User: The target is ribosomal processing cysteine protease Prp from Entomoplasmatales.

Target sequence: MIKVKVKHESELIIQVEISGHAESGPYGQDLVCAAVSGITFGALNALDIHFSKDIDLEVLENKVIIKNKNLENQSLQTMLEMLKIQLSTIQSQYKQFIEIMEVY

Starting nanobody: EVQLLESGGGEVQPGGSLRLSCAASGFTLSDYIMSWYRQAPGKQREWVSVILGRSITSYAESVKGRFTISRDNAKNTLYLQMSSLRAEDTAVYYCARSYYDGPFLRVDSWGQGTLVTVKP

In silico complex, binder last:
């Protein structure tokens, strides 16, 4: 199961963590991993291009961590919210493969 | 045909430095996720570092602050600058073309490896 953790401070996104794996599996899990890969790494590229001074990106072997270093950047909030919405959109059709947990 | 050819390995004293190179052919290196792995004698191959996108780099905790991954797009070459080398860094180092399977880093092409030996 892919796990998405979204941390908030004062209702603003301060961290997104994407981890876990669909175990070896059926065709449906391959589709979910492909969608998550495209969404996640597309977002990493856009964040690096447009917000490199305000973001800390940690891309590990089995986990991606996105840390927001400037809560006053409204455009960065919008891009982080887009990432969350895109992942939620996939999760809504593949609930057994993606879990999204929001921490306030 | 995808090919990855590592070079720059050798023997070094503790605290020393080496720069590994990986010449890539058959693809444009900067369009892909590129990584370094290593395998110590009798151990499993382990991830060391990754570079992707414009400037995103990450490192295994054991090498963070001592190793730097980089690339030269004009030469289609990946680098690993290693400093403050320790005996536990002794391994065969592999260049890899990688991709993500969800949040998991996977490899679709390996180089042949280059040996780094840090003498005790």
């Amino acid at each position: 199961m892919i796990k998405v953790k979204v941390k908030h401070e004062s209702e603003l996104i301060i961290q997104v963590e994407i981890s876990g794996h669909a175990e070896s599996g059926p065709y449906g899990q391959d589709l979910v991993c492909a969608a998550v890969s495209g969404i996640t790494f597309g977002a990493l590229n856009a964040l690096d291009i447009h917000f490199s001074k305000d973001i800390d990106l940690e891309v590990l072997e089995n986990k991606v961590i996105i840390k927001n270093k400037n809560l006053e950047n409204q455009s960065l909030q919008t891009m982080l919210e887009m990432l969350k919405i895109q992942l939620s959109t996939i999760q809504s059709q593949y609930k057994q493969f993606i879990e999204i947990m929001e921490v306030y | 045909e995808v090919q990855l050819l590592e070079s720059g390995g050798g023997e070094v004293q503790p605290g020393g430095s080496l720069r590994l190179s990986c010449a890539a052919s058959g693809f444009t290196l900067s369009d892909y996720i590129m990584s370094w792995y290593r395998q110590a004698p009798g151990k499993q191959r382990e991830w060391v570092s990754v570079i992707l996108g414009r400037s995103i780099t990450s490192y295994a905790e054991s090498v963070k602050g001592r190793f730097t991954i980089s690339r030269d797009n004009a030469k289609n070459t990946l680098y690993l600058q290693m400093s403050s080398l320790r005996a536990e860094d002794t391994a065969v180092y592999y260049c890899a073309r990688s991709y993500y399977d969800g949040p998991f880093l996977r490899v679709d092409s390996w180089g042949q490896g280059t040996l780094v030996t840090v003498k005790p």

All structures and outcomes here come from computed predictions of the interface, not from measurements.

Numbering each chain sequentially, what do the binder changes Ser58Gly in CDR2 and Phe104Leu in CDR3 do in round one?

Expert: They are predicted to be beneficial, and this variant becomes the baseline. Gly58 gives up serine's hydrogen bond to the backbone of target Val59, but binder Ile56 now reaches that valine. Leu104 still rests against target His21 and Asn62, though no longer Gly20. The contacts alone do not explain the gain.

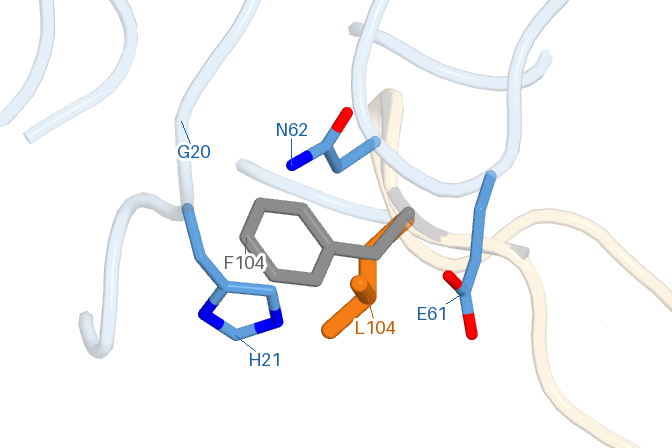
Phe104Leu, with the old side chain gray, the new one orange, and target Gly20, His21, Glu61 and Asn62 blue. Throughout, dashed lines are the polar contacts of just the one model drawn; the text goes by what most predictions agree on, which may be fewer bonds.

User: What about Thr57Gly in CDR2 with Asp101Asn, Pro103Glu and Leu105Ile in CDR3?

Expert: Predicted affinity falls sharply. The pose shifts, and although Gly57 gains a backbone hydrogen bond to target Val59, CDR3 loses bonds to target His21, Ser37, Leu60 and Glu61. Glu103 leaves proline's site at target Ile18, Ser19 and Gly20, which may accommodate a charge poorly.

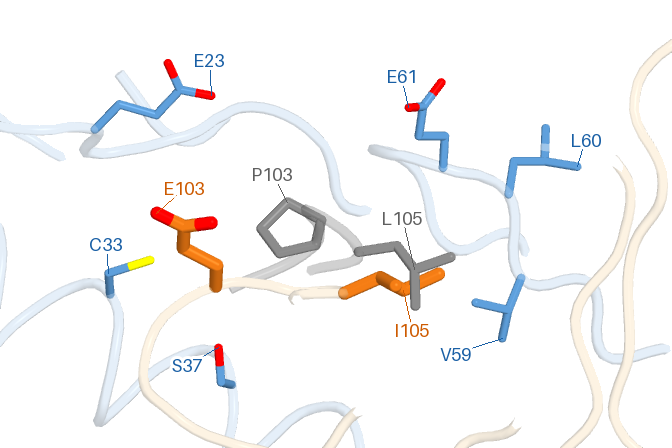
Pro103Glu and Leu105Ile near target Glu23, Ser37 and Glu61, with the old binder laid onto the new pose.

User: Round three combines Arg54Lys, Ile56Val, Leu104Phe and Leu105Ile. How does it fare?

Expert: It is less likely to bind, by the model. In CDR2, Lys54 loses arginine's contact with target Ile49, and the shorter Val56 misses target Leu44 and Val59. Phe104 recovers target Gly20, while Ile105 keeps only the backbone bond to target Glu61. Thinner hydrophobic packing is a plausible cause.

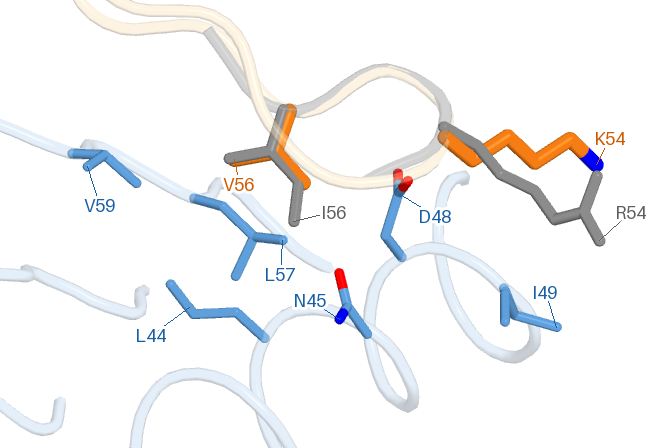
Ile56Val and Arg54Lys beside target Leu44, Asp48, Ile49 and Val59.

User: And Arg54Val with Ile56Lys?

Expert: The predicted effect is negative. Val54 preserves contact with target Ile49. Lys56 lies against target Leu57 and bonds to its backbone, but loses target Leu44, Asp48 and Val59, suggesting that this largely nonpolar patch prefers isoleucine.

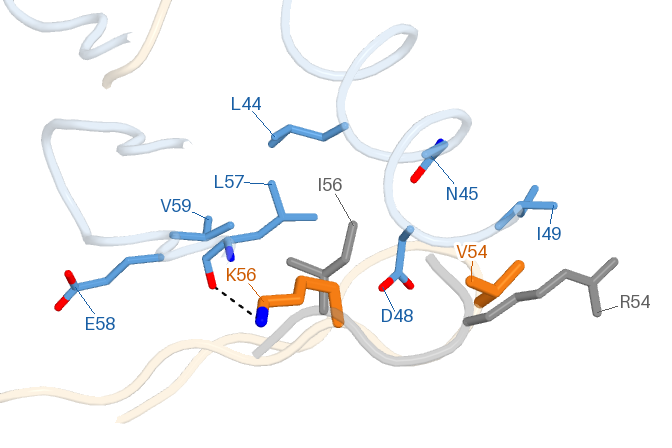
Ile56Lys and Arg54Val with target Leu44, Ile49, Leu57 and Val59.

User: What happens with Gly53Ser and Ile56Ser in CDR2?

Expert: They bring a predicted loss. Ser53 finds no lasting partner, and the small, polar Ser56 only grazes target Asp48 and Leu57, probably leaving isoleucine's patch uncovered. Binder Ser55 also loses a hydrogen bond to target Asp48.

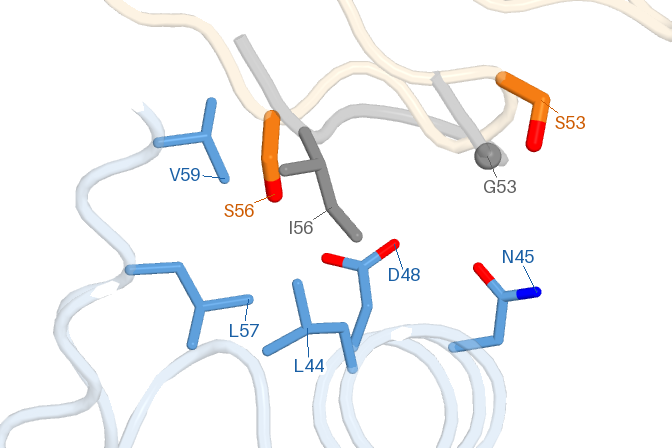
Ile56Ser and Gly53Ser near target Asn45, Asp48 and Leu57.

User: How do Leu52Ile and Gly58Tyr, also in CDR2, compare with the baseline?

Expert: The pair is predicted to be strongly deleterious. In the baseline, Leu52 leans on target Phe41 and Gly58 sits near target Val59. The variant cannot be placed reliably, so its contacts are unknown, though tyrosine may be too bulky for glycine's spot.

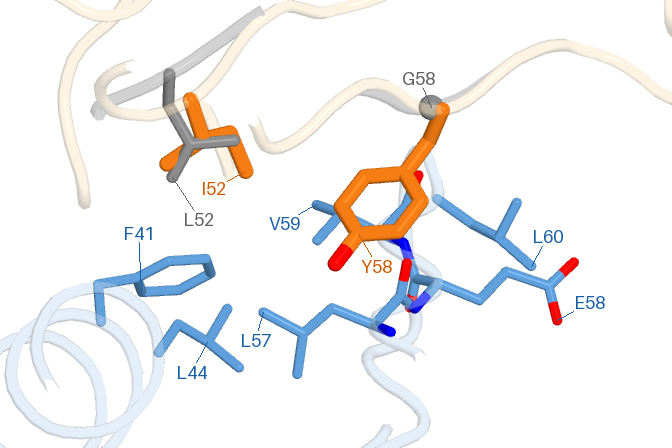
Gly58Tyr and Leu52Ile laid onto the earlier pose, near target Phe41, Glu58 and Val59.

User: Round seven makes Ile33Thr in CDR1, with Gly102Ser and Pro103Ala in CDR3. What follows?

Expert: Predicted affinity rises, and all three changes enter the baseline. Ser102 adds packing against target Ile2, His21 and Val36. Ala103 stays against target Ile18 and Ser19 and forms backbone hydrogen bonds with target Gly20 and Lys63, perhaps helped by the backbone NH that proline lacks. Binder Thr57 gains a backbone bond to target Val59, while binder Ser55 and Asp101 lose hydrogen bonds. Binder position 33 has no stable contact before or after.

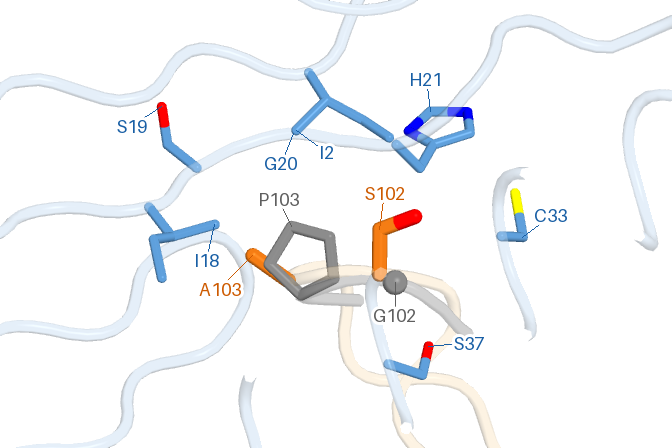
Pro103Ala and Gly102Ser among target Ile2, Ile18, Gly20 and His21.

User: What do Thr57Ile and Ala103Tyr do?

Expert: They are predicted to be deleterious. Ile57 keeps the backbone bond to target Val59. Tyr103 reaches target Ile2, Val36 and Thr40, but forfeits the backbone bonds to target Gly20 and Lys63. The extra packing seems not to repay that loss.

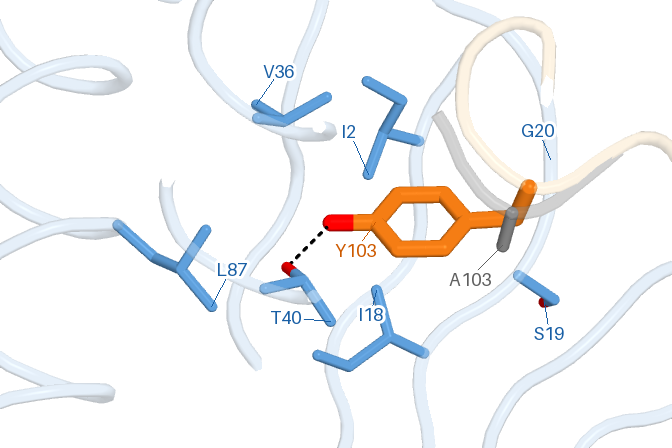
Ala103Tyr with target Ile2, Gly20, Val36 and Thr40.

User: And Tyr100Asn, Ser102Trp and Leu105His, all in CDR3?

Expert: The result is a large predicted loss. Trp102 lies on target Ser37 and Phe41 instead of Ile2, His21 and Val36, presumably too big for serine's niche. Asn100 loses hydrogen bonds to target Ser37 and Leu60, and His105 loses the backbone bond to target Glu61.

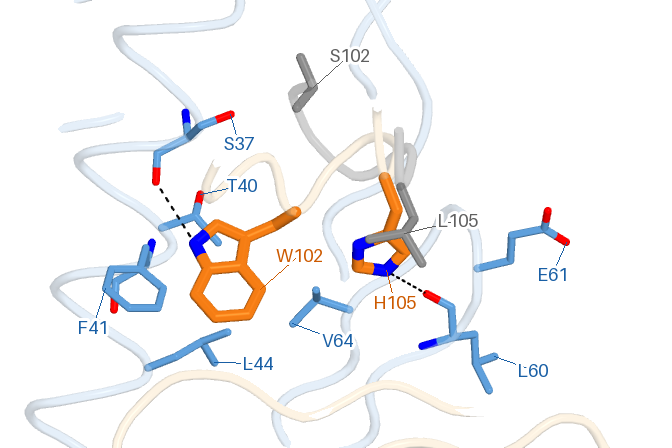
Ser102Trp and Leu105His near target Ser37, Phe41 and Glu61, with the old binder laid onto the new pose.

User: Round ten brings Ser30Gly in CDR1, plus Leu52Tyr, Asp101Ser and Ser102Ala. How does it do?

Expert: The predicted effect is positive, making this the new baseline. Tyr52 keeps leucine's contact with target Phe41 and trades target Val59 for packing and a hydrogen bond at Asn45. Ala102 fills serine's niche and adds packing and a backbone bond with target Cys33, which Ser101 only brushes where aspartate rested on it. Binder Gly58 now bonds to the backbone of target Val59, while Gly30 has no steady partner. No single change can take the credit.

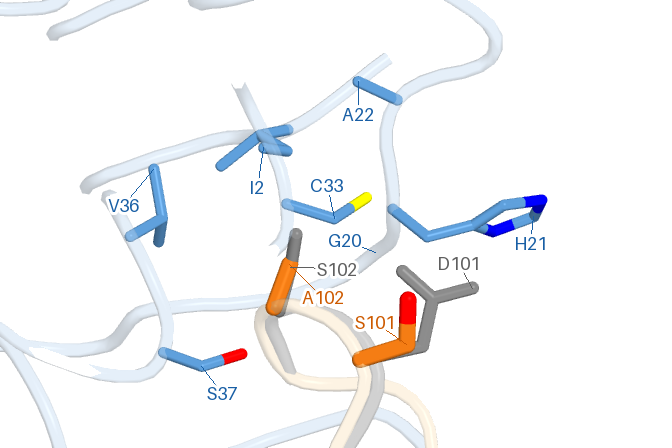
Ser102Ala and Asp101Ser among target Ile2, His21, Cys33 and Val36.

User: What about Tyr100Asn with Ala103Ser?

Expert: Predicted affinity falls. Asn100 still meets target Ser37 and Phe41 but loses target Val59 and the bond to Leu60, probably for lack of reach. Ser103 gains hydrogen bonds to target Gly20 and Asn62 while losing the backbone bond to Lys63. Either change could be responsible.

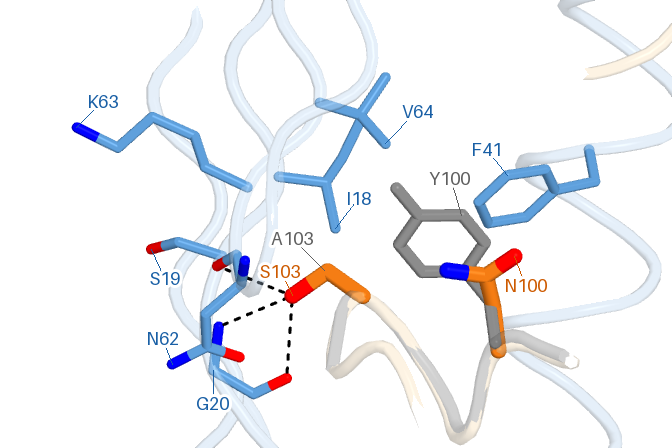
Ala103Ser and Tyr100Asn with target Gly20, Phe41, Asn62 and Lys63.

User: How do Thr33Ile, Tyr52Leu, Ser101Asp and Ala102Gly fare together?

Expert: By the model, this variant is less likely to bind. Leu52 cannot make tyrosine's hydrogen bond to target Asn45, and Gly102 lacks the methyl group to fill alanine's niche. Asp101 sits near target Asp30, where like charges may repel. Ile33 makes no lasting contact, and binder Thr57 and Gly58 lose their backbone bonds to target Val59.

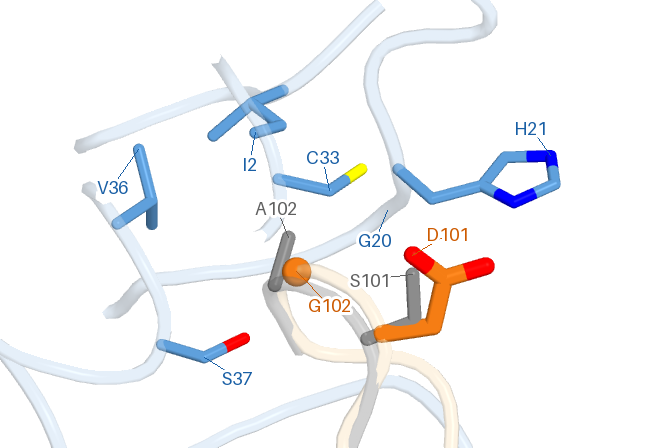
Ala102Gly and Ser101Asp near target Ile2, His21, Cys33 and Val36.

User: What of Tyr100Leu, Ser101Met, Leu105Tyr and Arg106Ile in CDR3?

Expert: The predicted effect is strongly negative. Leu100 retains target Phe41 but loses tyrosine's hydrogen bonds. Tyr105 spreads onto target Phe41, Val59 and Leu60 but drops the backbone bond to Glu61, while Met101 and Ile106 make little or no contact. Binder Ala103 also loses its backbone bonds, suggesting a poorly seated loop.

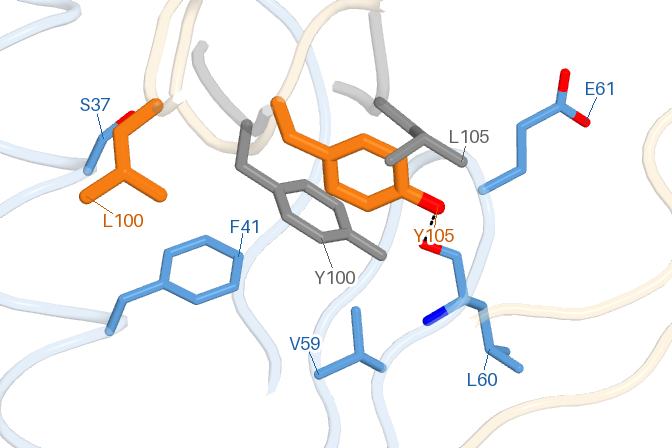
Leu105Tyr and Tyr100Leu beside target Phe41, Val59, Leu60 and Glu61.

User: And Thr57Val with Ser101Gln?

Expert: They are predicted to be neutral, so the baseline stands. Val57 keeps the bond to target Val59, which uses only backbone atoms. Gln101 packs against target His21 and Cys33 more than serine does, but binder Ala102 loses its backbone bond to that cysteine, possibly cancelling the benefit.

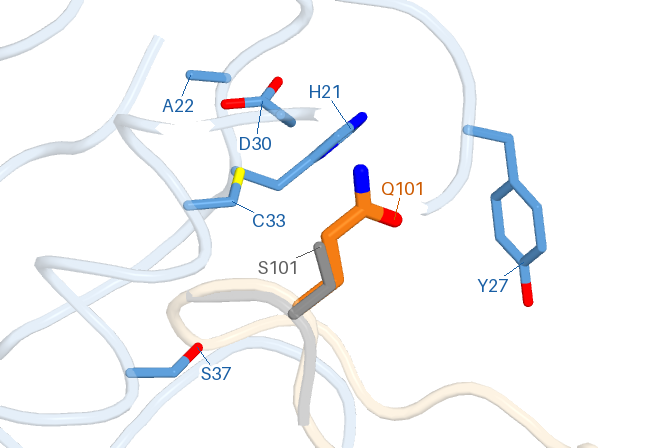
Ser101Gln near target His21, Asp30 and Cys33.

User: What do Tyr52Ser, Gly58Tyr and Tyr59Leu do in CDR2?

Expert: Predicted affinity drops steeply. No trustworthy pose emerges, so any explanation is tentative. Ser52 lacks the ring that covers target Phe41 and Asn45, and Leu59 replaces a residue that only skims target Leu60. Both rounds containing Gly58Tyr lose a reliable pose, hinting at crowding near target Val59, though neither isolates that change.

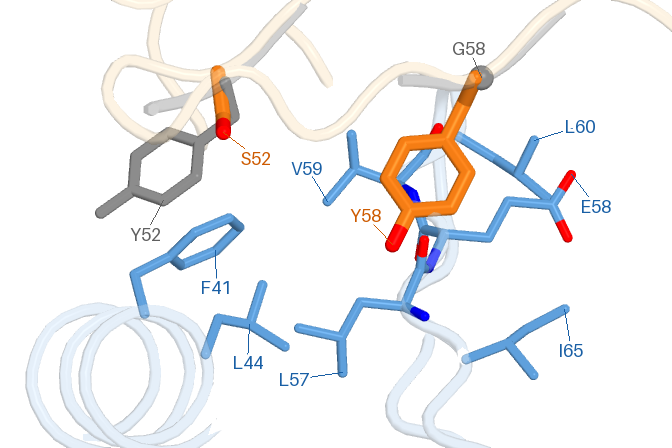
Gly58Tyr and Tyr52Ser laid onto the earlier pose, near target Phe41, Val59 and Leu60.

User: How about Tyr59Phe with Tyr100Ile?

Expert: This variant is far less likely to bind, by the model. Phe59, like tyrosine, hardly meets target Leu60. Ile100 keeps target Phe41 but loses Val59 and the hydrogen bonds to Ser37 and Leu60. Binder Gly58 and Ala102 lose backbone bonds too. The contacts point to Tyr100Ile as the likelier cause.

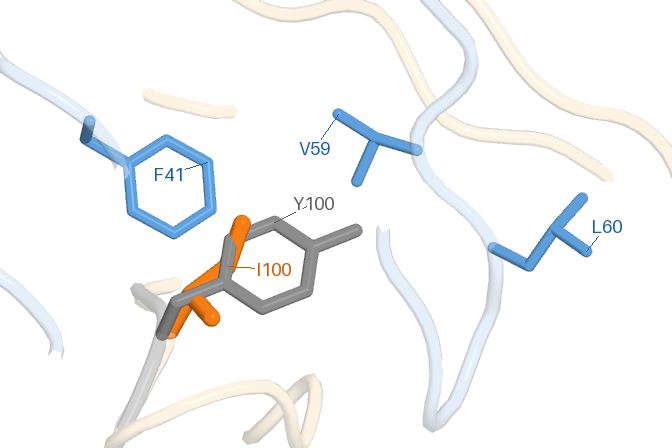
Tyr100Ile with target Phe41, Val59 and Leu60.

User: Which design ranks best overall?

Expert: The round ten design, a large predicted gain over the start. It carries Ser30Gly, Ile33Thr, Leu52Tyr, Ser58Gly, Asp101Ser, Gly102Ala, Pro103Ala and Phe104Leu.

Its sequence: EVQLLESGGGEVQPGGSLRLSCAASGFTLGDYTMSWYRQAPGKQREWVSVIYGRSITGYAESVKGRFTISRDNAKNTLYLQMSSLRAEDTAVYYCARSYYSAALLRVDSWGQGTLVTVKP

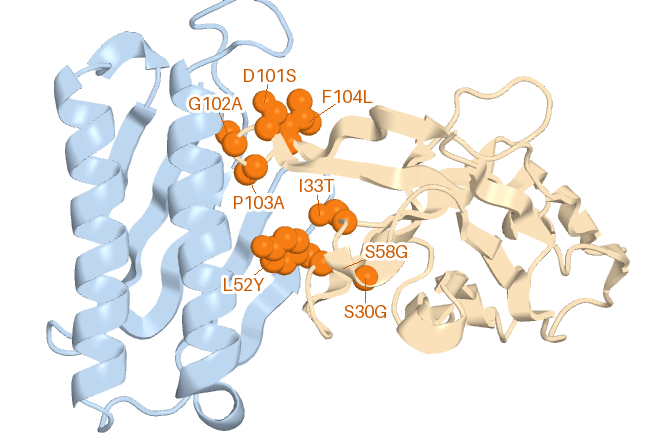
The final complex, with the target pale blue, the binder pale orange and side chains that differ from the start as orange spheres.

User: What does this target want from a binder?

Expert: The predictions favor backbone hydrogen bonding supported by snug side chains, although every round groups changes, so individual preferences are inferred. In CDR3, they favor Tyr100 spanning target Ser37, Phe41, Val59 and Leu60, then alanines at 102 and 103, small enough to bring the loop close to target Cys33, Gly20 and Lys63. Leucines at 104 and 105 cover target His21, Asn62 and Glu61.

In CDR2, they favor Tyr52 against target Phe41 and Asn45, hydrophobic Ile56 against target Leu57 and Val59, and Gly58, which joins Thr57 in backbone bonding to that valine. In the unvaried framework, Trp47 rests on target Leu60 and Glu61, and Lys64 forms a salt bridge with target Glu58.

The predictions disfavor bulk at binder positions 58, 102 and 103, shorter or charged residues at 56, and asparagine, leucine or isoleucine in place of Tyr100.